# Designing an antibody Fv against a Streptomyces heme-binding protein

Target heme-binding protein: MRGSVTVLDAGGHLLGFRRDDAAVLISGETSTRKAYTALQLDTPTADLVELVRPDGLFHTLPTALDRPLLFLAGGVPLHRDGRLIGAIGFGGGAPEQDHRIVTAAIAEADLA

Starting Fv, numbered sequentially along each chain: VH: DVQLQESGPSLVKPSQTLSLTCSVTGDSVRSSLWSWIRKFPGNRLEYMGYVLSPRLKGYNPSLKSRISITRDTSKNQYYLDLNSVTTEDTATYYCANGYLDYWGQGTLVTVSA VL: DIVLTQSPATLSVTPGNSVSLSCRASQSIEKRLHWYQQKSHESPRLLIKYANRLESGIPSRFSGSGSGTDFTLSINSVETEDFGMYFCQQDYELLLTFGGGTKLEIK

Computed backbone of the complex, before any changes:
Amino acid sequence: MRGSVTVLDAGGHLLGFRRDDAAVLISGETSTRKAYTALQLDTPTADLVELVRPDGLFHTLPTALDRPLLFLAGGVPLHRDGRLIGAIGFGGGAPEQDHRIVTAAIAEADLA
Amino acid sequence: DVQLQESGPSLVKPSQTLSLTCSVTGDSVRSSLWSWIRKFPGNRLEYMGYVLSPRLKGYNPSLKSRISITRDTSKNQYYLDLNSVTTEDTATYYCANGYLDYWGQGTLVTVSA
Amino acid sequence: DIVLTQSPATLSVTPGNSVSLSCRASQSIEKRLHWYQQKSHESPRLLIKYANRLESGIPSRFSGSGSGTDFTLSINSVETEDFGMYFCQQDYELLLTFGGGTKLEIK
């Protein structure tokens, strides 16, 4: 695992962070922003990528807000009993690989 | 291929809530943006709003607090609720995807005493 | 809201002739303007997206042009199956809006 993972609670506060010693430094910021984005929108960031492209319906969203959003795959909201309890983000790999890492982690922890 | 089908009442009384269901096949409701549109007598189209997730949805300001669009990912359906209807809400209601390239067949809803 | 104004409201044409339908936006929408056809008792059908991209399965007699605020749908050699309503639609802002429509009818 060559990256960083960030876990946020439902209020956006840091619950956990880990960076692999070999991970690039920016992976910590990207994992955190992916988690934040997934939390704020209650949507996996993978589902937002195409929407924020120039021809997508949310094409103005990346530049409309002064917020730490990052529209790259690898952020996923966490639910327990149907309630949003937080989010997890992974940065450092290719976006679709980052998404698979977090979805696998969720499945292992029995969170959805 | 994506297919959408509206269902619900064809007649609603004034002041009641109009509730419609869109059933989606060929795509997952969870992973996409879904819309409601209506066409009034006289051929005017109005975009009513969309849903992507519980925190990412938007409504036409003309409908303000009267409208709610929700989804049920386990049934692969999404819904329109329009409160406090009047005869001016008589229209053909369509469900559609976010980019409006797939439409349901439409359902006429008449609001009448 | 972005207002789309279509003109004329009604256009009468003899089959075989060509027509142009106008859509004017209240502000620049770049090329984010789409054209739909709706025949009686049918759902709207997408003809052209992004001002000039013809959808798969739509006859080549349909074409679109324009950018910014002024857009045109052209139909070369109108056929009897082309009569019906035509709407423009923008998605530059997420509150999507439609033009008032042009009715294409037989002369």

All structures here, and all verdicts on whether binding rises, falls or holds, come from computation rather than measurement.

## Mutant 1

Q: Suppose heavy-chain S53Y and light-chain D91V enter the starting design. What happens to binding?

A: It is predicted to weaken greatly, and neither is kept. Originally, S53 in CDR-H2 hydrogen-bonds to target T43 and the backbone of L41 and D42, while D91 in CDR-L3 touches target L57. The mutant cannot be placed reliably. Tyrosine may be too bulky for serine's polar niche, though valine could also contribute.

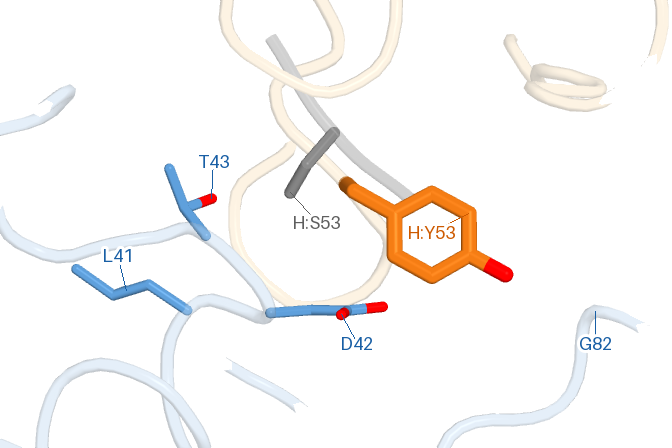
Heavy-chain S53Y near target L41, D42 and T43, with the old side chain gray, the new one orange and target residues blue. Dashes in these pictures mark polar contacts in a single prediction; some don't hold up in repeat predictions, and the text doesn't count them.

## Mutant 2

Q: Is the heavy-chain L33Y and R55G mutant a weaker or stronger partner?

A: Much weaker, the prediction suggests, so the starting design stays. L33 in CDR-H1 normally meets target L57 and F58. R55 in CDR-H2 hydrogen-bonds to the target L39 backbone and lies against L41, D42 and L84. No dependable pose emerges; crowding by tyrosine or losing arginine's reach could be responsible.

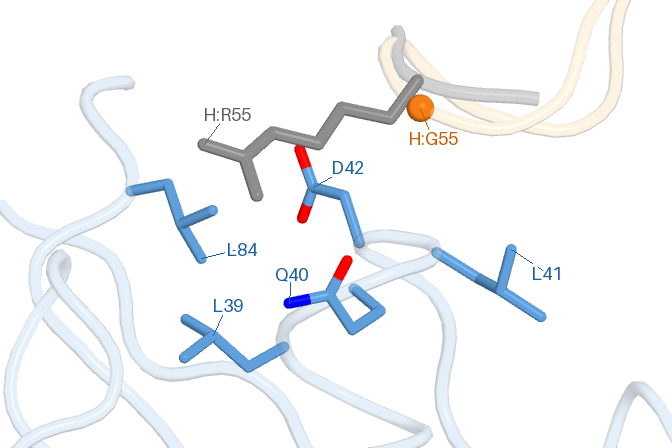
Heavy-chain R55G near target L39, L41, D42 and L84.

## Mutant 3

Q: How does predicted affinity change with heavy-chain L56Y and Y99F?

A: It falls, and both are dropped. At 56 in CDR-H2, tyrosine keeps leucine's contacts with target L41 and F58. At 99 in CDR-H3, phenylalanine retains target G56 and L57 but loses L51 and the hydrogen bond to the L57 backbone, suggesting the hydroxyl helps. Heavy-chain R55 also lets go of target L39 and L41.

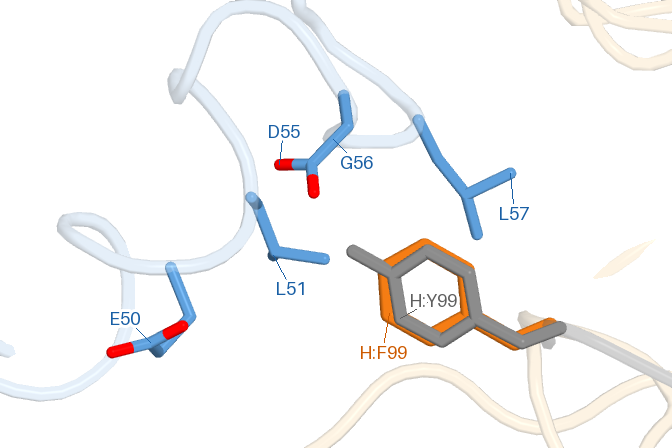
Heavy-chain Y99F near target L51, G56 and L57.

## Mutant 4

Q: Suppose heavy-chain Y50D and light-chain R32E are introduced. What happens to binding?

A: It is expected to weaken sharply, so neither stays. Y50 in CDR-H2 rests against target F58, while R32 in CDR-L1 hydrogen-bonds to the target P54 and G56 backbone and touches D55 and H59. The mutant's placement is uncertain. Aspartate probably suits F58 poorly, and glutamate cannot donate arginine's hydrogen bonds and may repel D55.

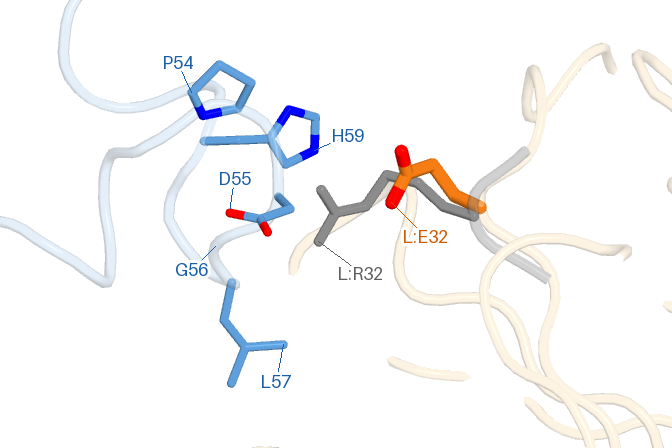
Light-chain R32E, overlaid on the earlier pose, near target P54, D55, G56 and H59.

## Mutant 5

Q: Do heavy-chain L52K and light-chain Y50F make a weaker or stronger partner?

A: Stronger, by prediction, and this becomes the best design so far. In CDR-H2, K52 keeps leucine's contact with target T43 and adds a salt bridge to D47 on a target helix. In CDR-L2, F50 still touches target D55 but gives up the hydrogen bond to its backbone. The new charge pair is the likelier benefit, though it is not tested alone.

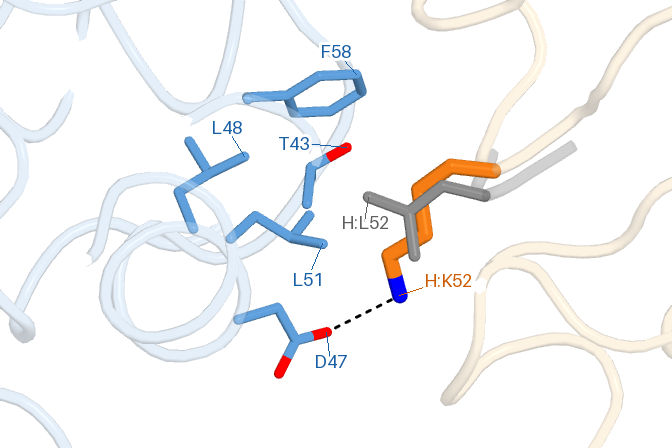
Heavy-chain L52K near target T43 and D47.

## Mutant 6

Q: How does predicted affinity respond to heavy-chain R55H and Y99G?

A: It falls, and the best design so far remains mutant 5. H55 hydrogen-bonds to target D42 but loses arginine's reach to L39, Q40, L41 and L84. G99 only grazes target L57, where tyrosine covers L51, G56 and L57. Both shorter residues leave target surface uncovered, which plausibly explains the decline.

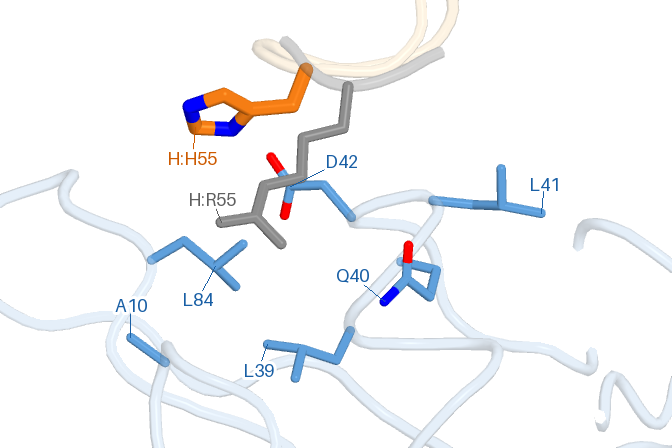
Heavy-chain R55H near target L39, Q40, L41, D42 and L84.

## Mutant 7

Q: Suppose heavy-chain K52H and light-chain F50Y are made. What happens to binding?

A: It is predicted to weaken greatly, and both are discarded. Y50 regains its hydrogen bond to the target D55 backbone, but H52 merely brushes target T43, D47 and L51, without a salt bridge. Histidine, shorter and mostly uncharged, seems a poor stand-in for lysine.

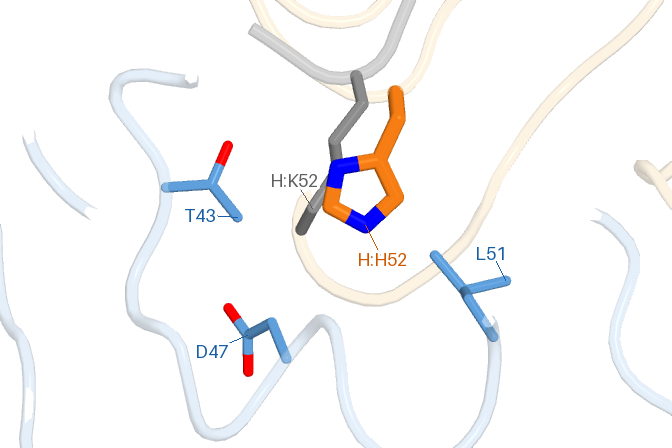
Heavy-chain K52H near target T43, D47 and L51.

## Mutant 8

Q: Is the heavy-chain L33M and S53N mutant a weaker or stronger partner?

A: Weaker, as modelled, so mutant 5 stays. M33 keeps the contacts with target L57 and F58, and N53 keeps the hydrogen bonds to L41, D42 and T43, though it fits less closely against D42. Neighboring heavy-chain K52, however, leaves target T43 and D47 for L51. The cost may therefore be indirect, through the broken salt bridge.

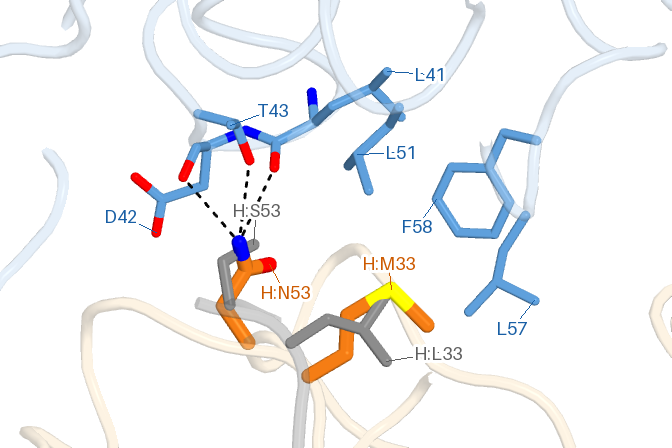
Heavy-chain S53N and L33M near target L41, D42, T43, L57 and F58.

## Mutant 9

Q: What do heavy-chain L33W and Y99M do to predicted affinity?

A: It falls steeply, and neither is retained. L33 and Y99 both normally lie against target L57, and the mutant has no trustworthy pose. Tryptophan may crowd this patch, as tyrosine may in mutant 2, while methionine lacks Y99's ring and hydroxyl.

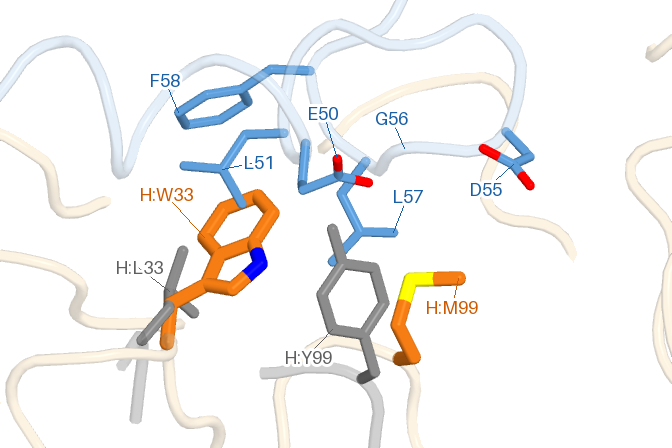
Heavy-chain Y99M and L33W near target L51, G56, L57 and F58.

## Mutant 10

Q: Suppose heavy-chain K52H is paired with light-chain D91S. What happens to binding?

A: It is expected to weaken greatly, leaving mutant 5 in place. H52 touches target L51 instead of T43 and D47, and heavy-chain S53 loses its hold on target D42. S91 only skims target L57 and H59, loosening aspartate's contact with L57. The resemblance to mutant 7 points toward the missing salt bridge.

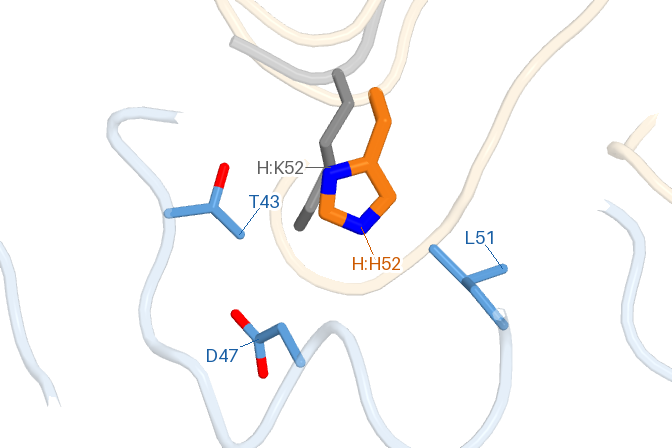
Heavy-chain K52H near target T43, D47 and L51.

## Mutant 11

Q: Do light-chain R32L and Y92L make a weaker or stronger partner?

A: Far weaker, by prediction, and both are set aside. R32 and CDR-L3's Y92 normally flank target H59, with Y92 hydrogen-bonding through its own backbone. No convincing pose is found. Leucine could preserve that backbone bond but not arginine's bonds to target P54 and G56, making R32L the likelier cause.

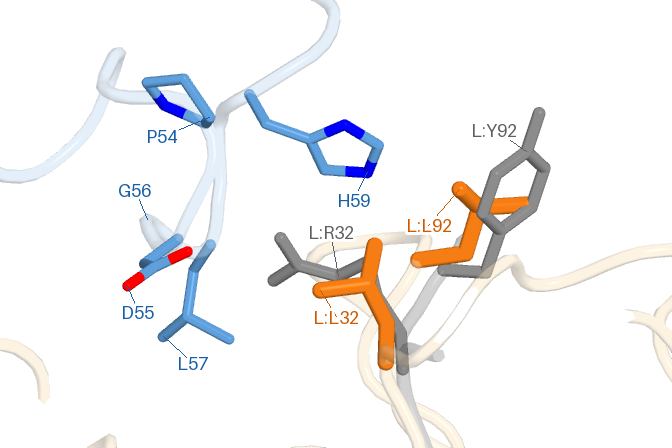
Light-chain R32L and Y92L, overlaid on the earlier pose, near target P54, G56 and H59.

## Mutant 12

Q: How does predicted affinity change with light-chain Y92S and L94M?

A: It rises, making this the best design so far. S92 sheds tyrosine's close contact with target H59 but keeps the backbone hydrogen bond. M94, also in CDR-L3, meets target L57 and F58 as leucine does. Flexible methionine may fit better, but the contacts do not explain the gain.

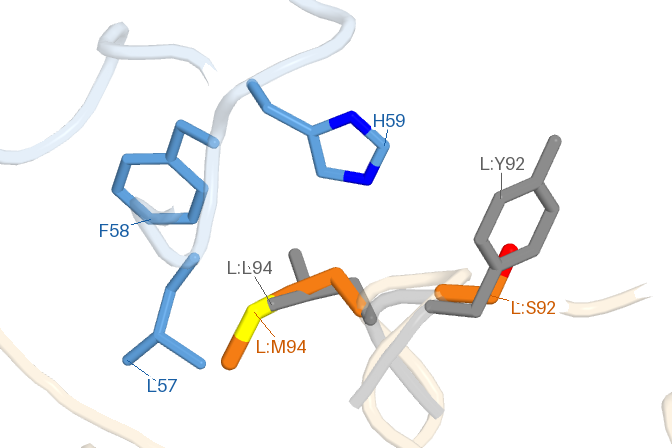
Light-chain L94M and Y92S near target L57, F58 and H59.

## Mutant 13

Q: Suppose heavy-chain Y99E and light-chain R32K are introduced. What happens to binding?

A: It is predicted to weaken sharply, so mutant 12 stands. Y99 here hydrogen-bonds to target E50 and the L57 backbone and covers L51 and G56; glutamate scarcely reaches L57 and may be repelled by E50. K32 keeps target P54 and H59 but loses the G56 hydrogen bond. Light-chain M94 also slips off target L57.

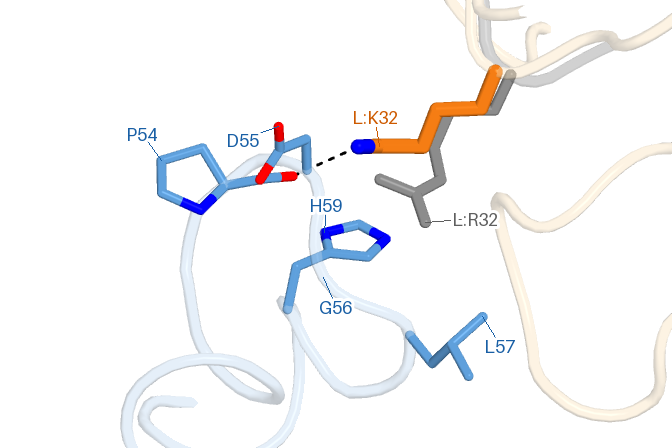
Light-chain R32K near target P54, G56 and H59.

## Mutant 14

Q: Is the light-chain D91S and S92N mutant a weaker or stronger partner?

A: Stronger, the prediction indicates, and it becomes the best design so far. N92 keeps the backbone hydrogen bond to target H59, S91 sits more loosely by target L57 than aspartate, and light-chain R32 loses its bond to target G56. These contacts offer no explanation, though removing a charge beside greasy L57 might help. Since D91S is tolerated here, K52H probably accounts for mutant 10.

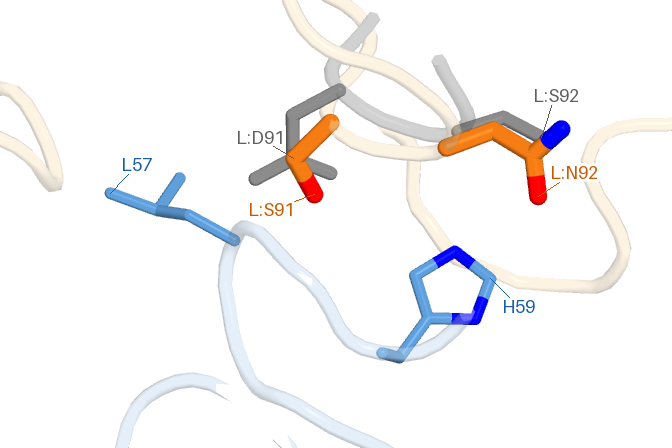
Light-chain D91S and S92N near target L57 and H59.

## Mutant 15

Q: What do light-chain R32W and N92H do to predicted affinity?

A: It falls steeply, and neither is kept. H92 preserves the backbone bond to target H59. W32 lies against target P54, D55 and H59 but loses arginine's hydrogen bonds to P54 and H59, while light-chain R53 loses its salt bridge to D55. Bulk apparently cannot replace these polar links.

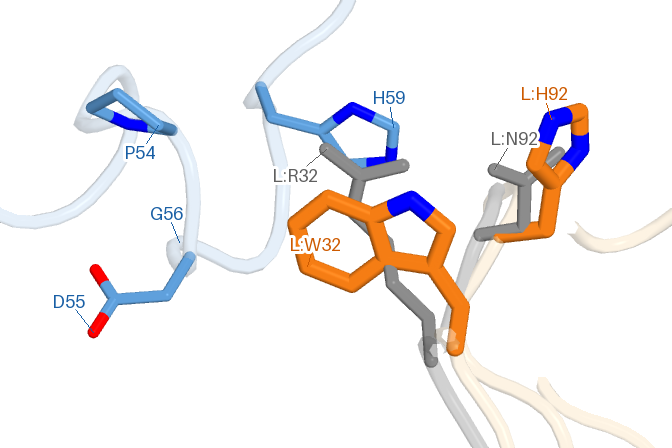
Light-chain R32W and N92H near target P54, D55 and H59.

## What this target wants

Mutant 14 is the overall best, with a confidently modelled interface and predicted binding far better than the start. It carries heavy-chain L52K and light-chain Y50F, D91S, Y92N and L94M.

Final design: VH: DVQLQESGPSLVKPSQTLSLTCSVTGDSVRSSLWSWIRKFPGNRLEYMGYVKSPRLKGYNPSLKSRISITRDTSKNQYYLDLNSVTTEDTATYYCANGYLDYWGQGTLVTVSA VL: DIVLTQSPATLSVTPGNSVSLSCRASQSIEKRLHWYQQKSHESPRLLIKFANRLESGIPSRFSGSGSGTDFTLSINSVETEDFGMYFCQQSNEMLLTFGGGTKLEIK

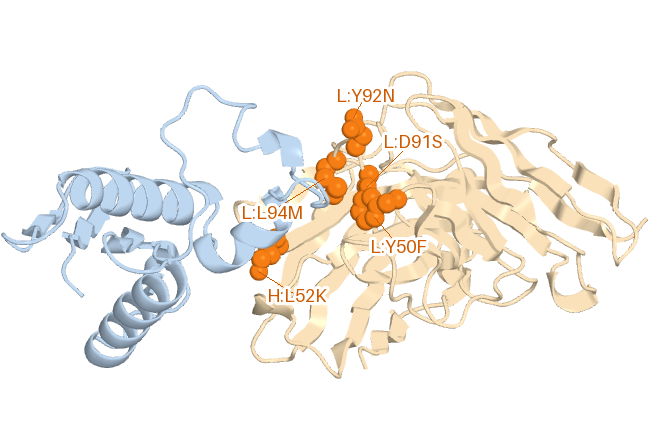
The final complex, with the target pale blue, the binder pale orange and side chains that differ from the start as orange spheres.

Since substitutions come in pairs, individual roles are inferred. The predictions favor hydrophobic cover for the target loop residues L57 and F58, supplied by heavy-chain L33, Y50, L56 and Y99 and light-chain M94 and L96. They favor positive charges facing the target's aspartates: heavy-chain K52 at D47 and light-chain R53 at D55, which light-chain F50 also touches.

Along target L39 to T43, they favor small, polar heavy-chain S53 and long heavy-chain R55. Near target P54 and H59, they favor hydrogen bonds from light-chain R32. Light-chain 92 bonds through its backbone and needs no ring; asparagine there, with serine at 91, fares best.

The predictions argue against histidine at heavy-chain 52, large aromatics at heavy-chain 33 or 53, new acidic residues facing this acidic and hydrophobic surface, and replacing heavy-chain R55, heavy-chain Y99 or light-chain R32.